# Side-chain recognition between a minibinder and a DUF559 protein

The target was a DUF559 domain-containing protein from Hymenobacter.

Target sequence: MFTANKNQYSKLDLKGRARRMRHEPTAAEDKLWQQLRGGQLGVKFRRQHSIDRYIVDFVCLSHKLIVELDGAGHAEPDQADYDRGRSALLEELGYCILRFSNEQALNQMDAVLAAIKTNL

Starting binder sequence: GEDERAIADFRSILEKAVAAYKKAPSFGEAQQREVMTRPLRRHLGGFSEEVRAEGRRLIEQSLEILRQ

Co-folded model of the target and the binder:
Amino acid sequence: MFTANKNQYSKLDLKGRARRMRHEPTAAEDKLWQQLRGGQLGVKFRRQHSIDRYIVDFVCLSHKLIVELDGAGHAEPDQADYDRGRSALLEELGYCILRFSNEQALNQMDAVLAAIKTNL
Amino acid sequence: GEDERAIADFRSILEKAVAAYKKAPSFGEAQQREVMTRPLRRHLGGFSEEVRAEGRRLIEQSLEILRQ
């Protein structure tokens, strides 16, 4: 069940909220945030930040780096088109998108952080 | 000079990444390559082709280490 402002799941709202629900804070996302918050990597990350019409899991605005955690995914045709359009727009705006699995964040955090630092 | 320092800094970045990726079996070679290649332009892009080519060699060396 979505808990955000509702009543109103237009197609865009539902797809956006459904994507957000699939990316709502999990243990993996909370674990990564504890490593990113507070400028710990020397740059400021924001969580659940809006860029244009999309919400991203984590972003460093100064370096235009988006980091997203994605679990085992099943891409329906509409979801795949949505994800392709989202990635294309964010990249057109100059953002680099790094994607990691929840398992990588839970069990291989040092490598996740190394990848992020390498790309800052 | 500047060229050698830029290469040394990039090498240091890659060495730390390799150490971390050796412990991360779910990071496959395609993911490792992508993560190492994206920053080459950021760190060495303002340098000569000779320096950038050395950066690419360092990436390939790093990937070879990870293949064992």

All structures and outcomes described here came from computed assessments of the interface, not from measurements of binding.

## The second helix

The first variant had asparagine in place of Val35, a residue of the binder's second helix that rested on target Ala115 and hydrogen-bonded through its backbone to target Asn119. Predicted binding was greatly reduced. No reliable bound arrangement emerged, perhaps because an amide was a poor substitute for a compact, branched side chain against the target helix.

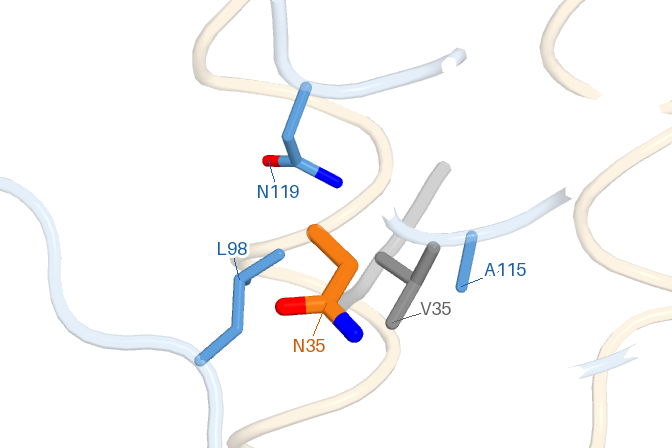
Asparagine in place of Val35 near target Leu98, Ala115 and Asn119, with the old side chain gray, the new one orange and target residues blue. Here and below, any dashes link polar atoms that lie close in one sampled model; only those that persist from model to model count as bonds in the text.

A turn along the helix, alanine was put in place of Pro39, which lay against target Thr118 and Asn119. The mutation was predicted to be highly advantageous, and this variant became the parent, the design on which further mutations were made. Ala39 still touched Thr118, and its backbone hydrogen-bonded to Asn119. Elsewhere, binder Pro25 met target Gln108, binder Arg42 met target Asn119, and binder His43 bonded to the backbone of target Thr118. Removing the proline ring probably let the helix form more regularly and sit closer.

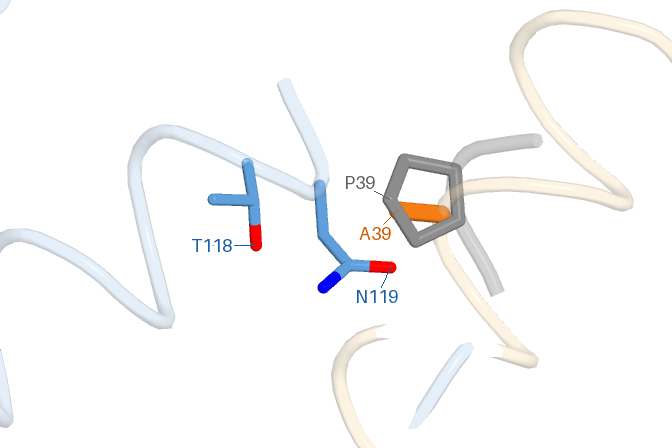
Alanine in place of Pro39, beside target Thr118 and Asn119.

## The loop and the third helix

In the loop between the binder's first two helices, asparagine was tried in place of Pro25, which leaned on target Gln108. Predicted binding fell far below that of the parent. Asn25 found no lasting contact and the binder shifted: its Tyr21 left target Ala115, and its Ser26 lost hydrogen bonds to target Glu103 and Gln104. The rigid proline may have held the loop in shape.

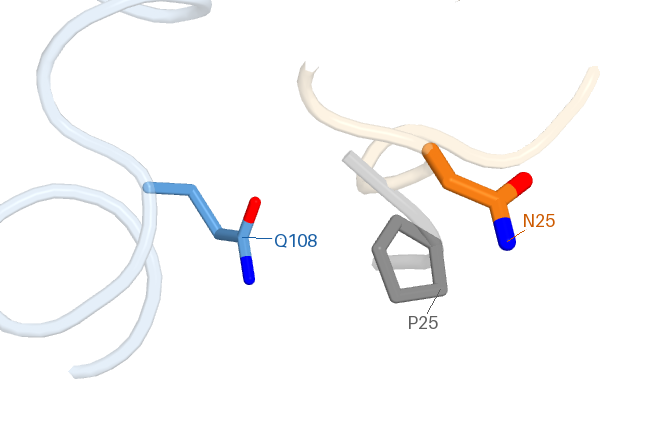
Asparagine in place of Pro25, with target Gln108.

The next variant carried valine in place of Ile65, a third-helix residue with no persistent target contact. The mutation was predicted to be tolerated, and the parent was kept. Valine was likewise out of reach of the target, which probably explained the indifference.

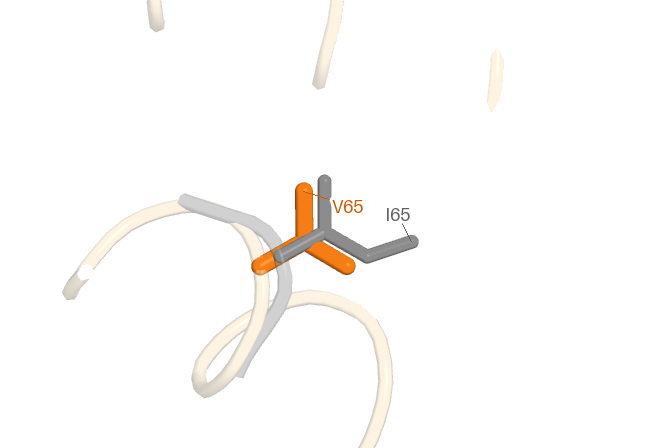
Valine in place of Ile65, with no target residue near enough to show.

Back in the loop, tryptophan went in place of Phe27, whose ring nestled among target Phe100, Gln104, Ala111 and Val112. This was predicted to be severely damaging. Tryptophan kept those neighbors, reached target Ala115 and hydrogen-bonded to target Gln108, but binder Pro25 lost Gln108, and binder Ser26 lost bonds to target Glu103 and Gln104. The larger ring apparently fitted only at the expense of the surrounding loop.

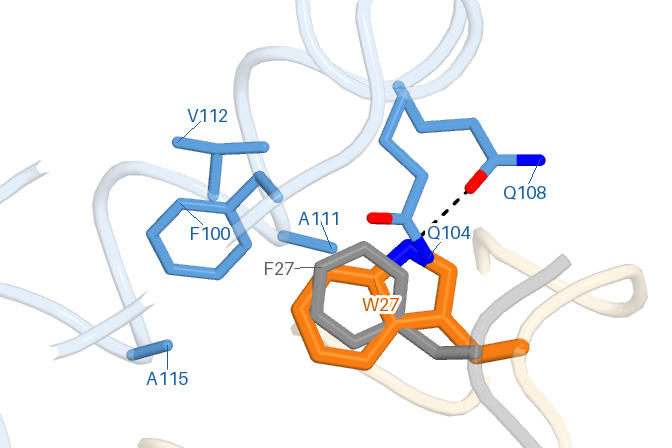
Tryptophan in place of Phe27, among target Phe100, Gln104, Gln108, Ala111, Val112 and Ala115.

Serine in place of Phe27 altered the same largely nonpolar contact. Modelled binding was sharply reduced. The binder could not be placed with confidence, suggesting that a small hydroxyl side chain left too much of this site unfilled.

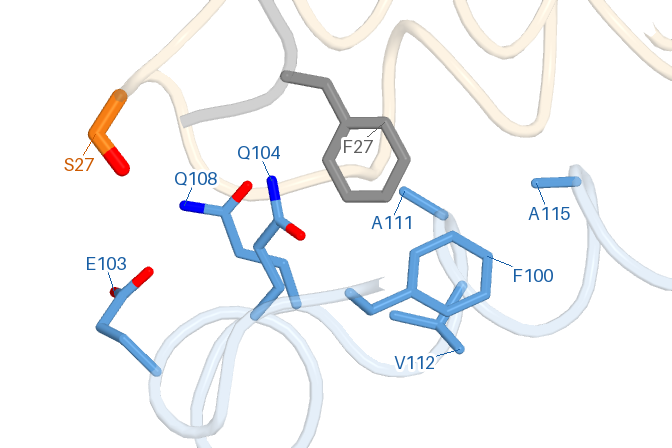
Serine in place of Phe27, laid onto the parent's pose near target Phe100, Gln104, Ala111 and Val112.

## Along the target's last helix

Leucine was introduced in place of Ala39, which touched target Thr118 and bonded through its backbone to target Asn119. A large reduction in predicted binding followed. There was no dependable model of the complex; leucine was probably too bulky for the gap between the helices.

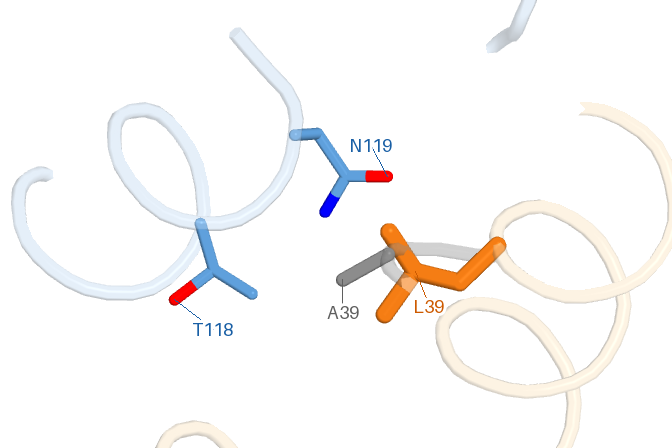
Leucine in place of Ala39, beside target Thr118 and Asn119.

Alanine in place of Pro25 changed the residue resting on target Gln108, just ahead of that target helix. The mutation was predicted to be strongly damaging. Ala25 only grazed Gln108. Since asparagine had also fared badly, the likely common cause was loss of the proline ring and its restraint on the backbone.

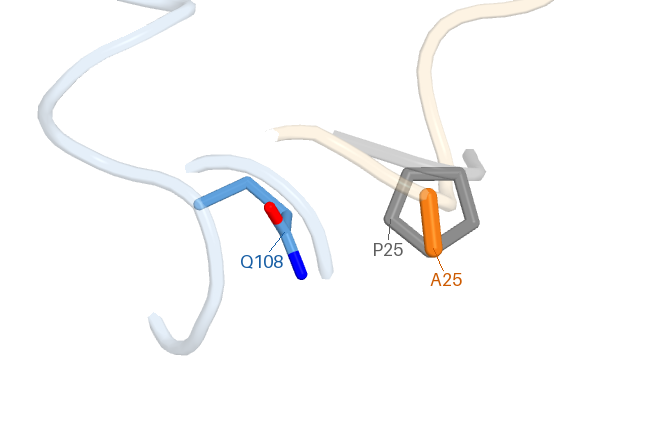
Alanine in place of Pro25, with target Gln108.

On the binder's first helix, leucine was put in place of Ala17, which scarcely reached target Thr118. Predicted binding was improved, and the variant became the parent. Leu17 lay against target Ala114 and Thr118, and binder Ala20 met target Ala111. Packing was lost between binder Tyr21, Pro25 and Ala39 and target Ala115, Gln108 and Thr118, respectively. Filling the space over the target helix with a longer nonpolar side chain seemingly outweighed those losses.

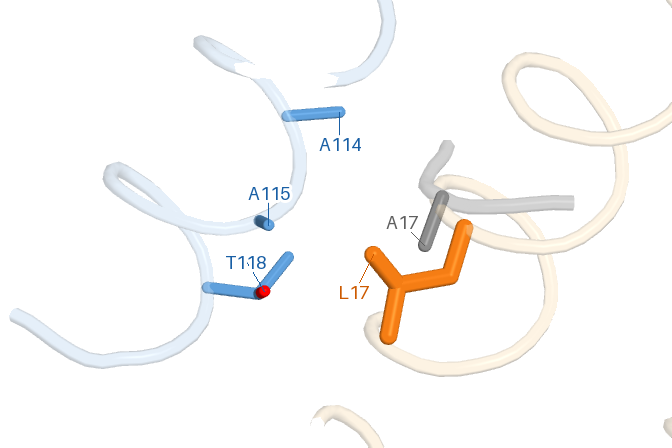
Leucine in place of Ala17, facing target Ala114, Ala115 and Thr118.

Another variant had phenylalanine in place of His43, the second-helix residue that hydrogen-bonded to the backbone of target Thr118. Its computed binding was reduced. The new ring touched Thr118 but had no polar atom with which to make that bond, and packing alone appeared not to compensate.

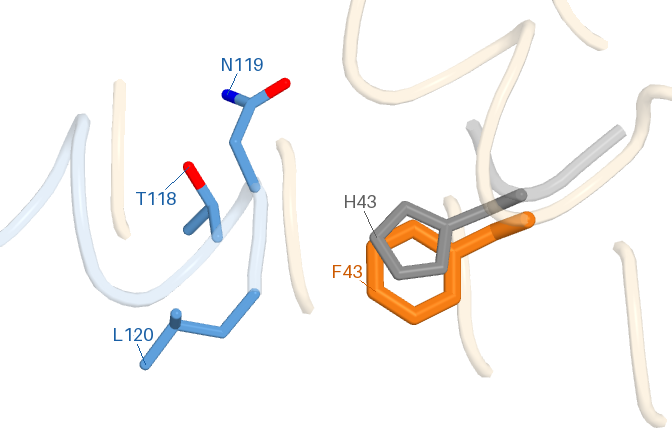
Phenylalanine in place of His43, near target Thr118, Asn119 and Leu120.

Glutamine was then tried in place of Ala39, whose backbone still bonded to target Asn119. It was predicted to be very damaging. As with leucine, no convincing complex was obtained, which pointed to a limit on size regardless of polarity.

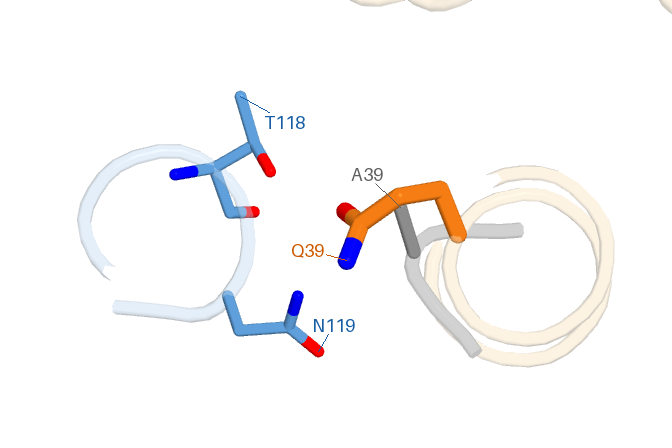
Glutamine in place of Ala39, beside target Thr118 and Asn119.

Alanine in place of Val35 shortened the side chain that sat on target Ala115. Predicted binding was reduced. Ala35 made only glancing contact with target Ala115 and Asn119, and although binder Leu17 now reached Ala115, this apparently did not make up for valine's missing methyl groups.

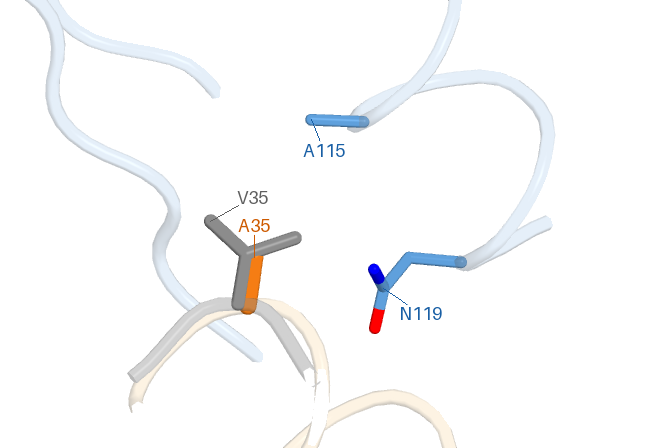
Alanine in place of Val35, near target Ala115 and Asn119.

## The target strand and the glutamines by the loop

Tyrosine went in place of Arg38, a second-helix residue that formed a salt bridge with target Glu91, lay on Cys96 of a target strand and hydrogen-bonded to the backbone of target Ile97. Predicted binding was essentially unchanged, so the parent stayed. Tyrosine hydrogen-bonded to Glu91 and covered target Cys96 and Leu98. Broader packing may have offset the loss of the charge pair and the bond to Ile97.

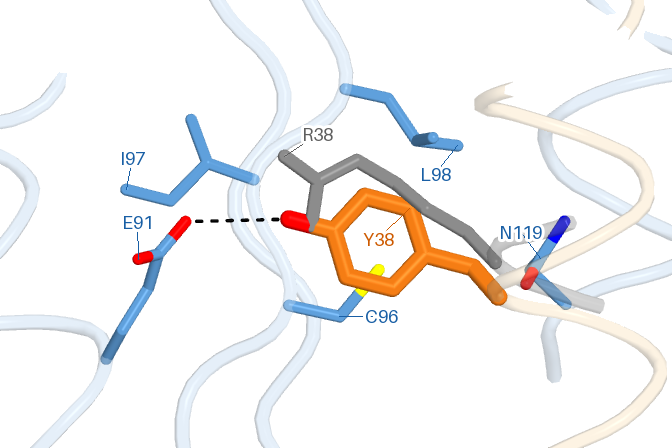
Tyrosine in place of Arg38, with target Glu91, Cys96, Ile97 and Leu98.

In the binder loop, alanine was put in place of Ser26, which bonded to target Gln104 and Gln108 through both side chain and backbone. The mutation was predicted to be tolerated but was not carried forward. Ala26 preserved the backbone hydrogen bonds, suggesting that the hydroxyl added little.

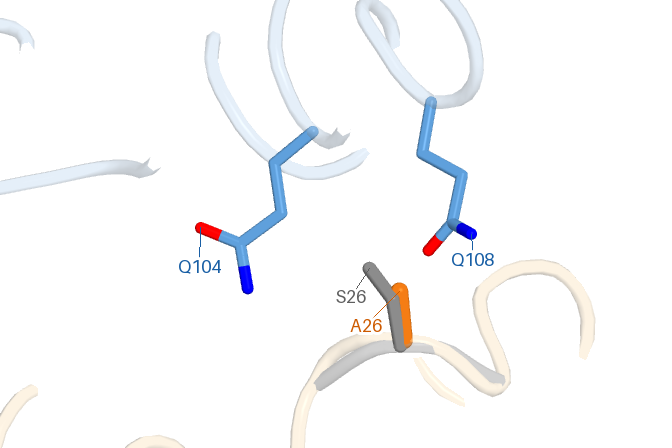
Alanine in place of Ser26, beside target Gln104 and Gln108.

## The helix contact and the aromatic site

Threonine in place of Ala39 added a branch to the residue whose backbone bonded to target Asn119. This was predicted to be damaging. Thr39 touched target Thr118 and hydrogen-bonded to Asn119, but binder Arg42 came away from target Leu120. Even modest extra bulk seemed to disturb the neighboring fit.

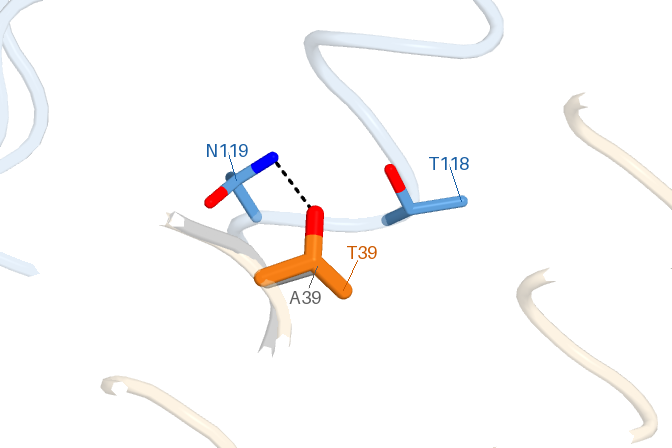
Threonine in place of Ala39, beside target Thr118 and Asn119.

Threonine was also tried in place of Val35, over target Ala115. Here predicted binding was about unchanged, and the parent retained valine. Threonine, which has nearly the same branched shape, maintained the contact with Ala115. Taken with asparagine and alanine, this implied that shape mattered more than strictly nonpolar character.

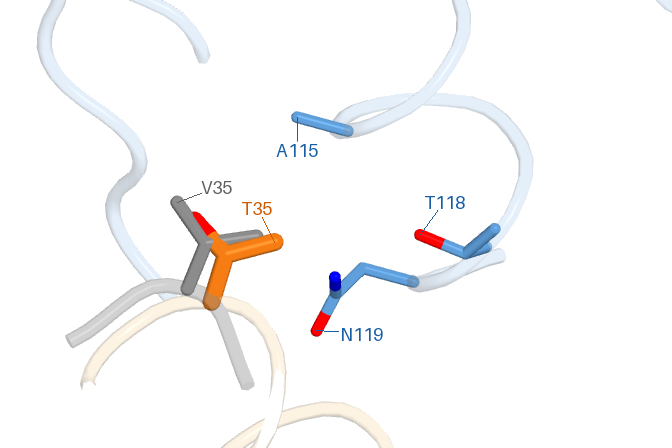
Threonine in place of Val35, near target Ala115, Thr118 and Asn119.

The following variant had methionine in place of Phe27, the ring surrounded by target Phe100, Gln104, Ala111 and Val112. Modelled binding was reduced. Methionine touched the same residues, so the contacts alone did not explain the result. A flexible chain may have filled the site less snugly than a flat, rigid ring.

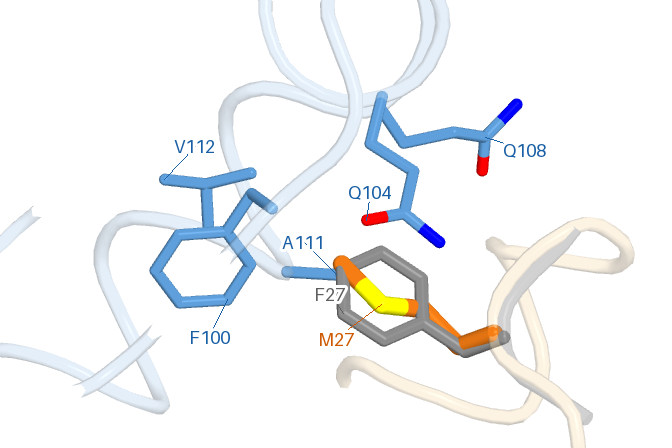
Methionine in place of Phe27, among target Phe100, Gln104, Ala111 and Val112.

## The target strand and the binder's amino terminus

Lysine was introduced in place of Arg38, which engaged target Glu91, Cys96 and the backbone of Ile97. The mutation was predicted to be advantageous and passed into the parent. Lys38 kept the Cys96 contact and the Ile97 hydrogen bond without the salt bridge, while binder Leu17 gained target Ala115 and binder Ala39 regained target Thr118. The slimmer side chain may have let the binder settle better against the target helix.

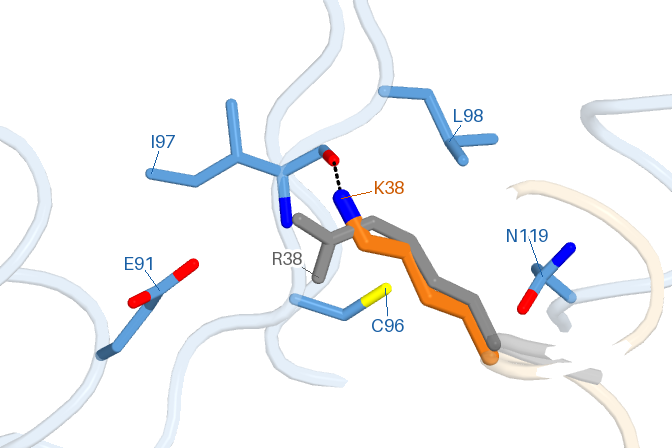
Lysine in place of Arg38, with target Glu91, Cys96, Ile97 and Leu98.

Serine in place of Gly1 changed the binder's first residue, which had no stable contact with the target. Predicted binding was effectively unchanged, and glycine was kept. Serine also found no partner, as might be expected at a free chain end.

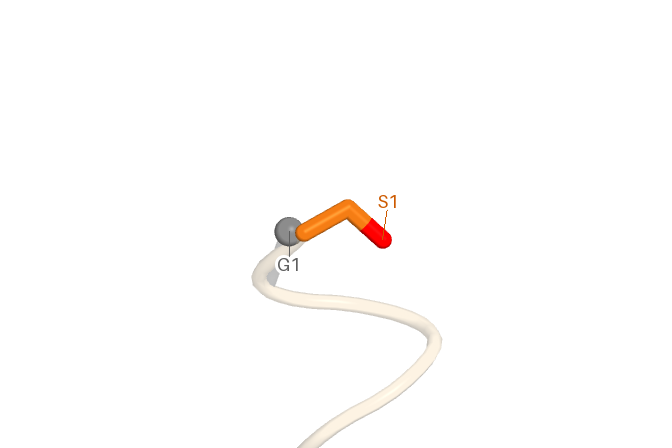
Serine in place of Gly1, with no target residue near enough to show.

## The interface as a whole

The best design combined leucine in place of Ala17, lysine in place of Arg38 and alanine in place of Pro39. Its interface was modelled with confidence, and its predicted binding was greatly improved over that of the starting binder.

Final binder sequence: GEDERAIADFRSILEKLVAAYKKAPSFGEAQQREVMTKALRRHLGGFSEEVRAEGRRLIEQSLEILRQ

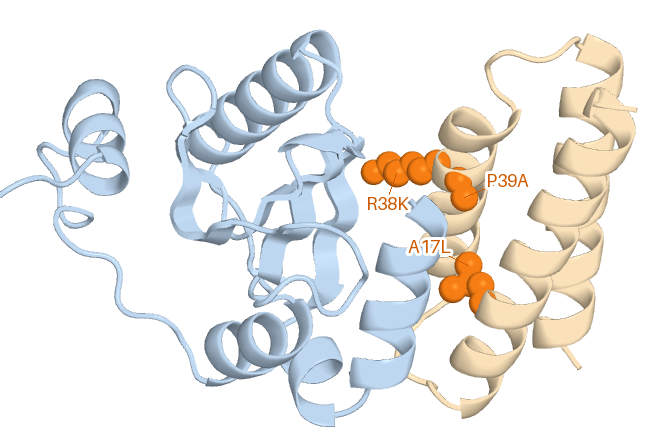
The final complex, with the target pale blue, the binder pale orange and the side chains that differ from the start as orange spheres.

The predictions favored a binder that covered the target helix from Ala111 to Asn119 with side chains of closely matched size. On the binder, this meant leucine rather than alanine at position 17, a compact branched residue such as valine or threonine at 35, and alanine at 39. In the loop, they favored proline at 25 and phenylalanine at 27, seated against target Phe100 and Val112.

Among polar contacts, the preferred residues bonded to the target's backbone: binder Lys38 to target Ile97, and binder His43 to target Thr118. The salt bridge to target Glu91 and the hydroxyl of binder Ser26 appeared dispensable. The predictions argued against proline or side chains larger than alanine at binder position 39, asparagine or alanine at 25 and 35, phenylalanine at 43, and a larger, smaller or more flexible substitute for the ring at 27.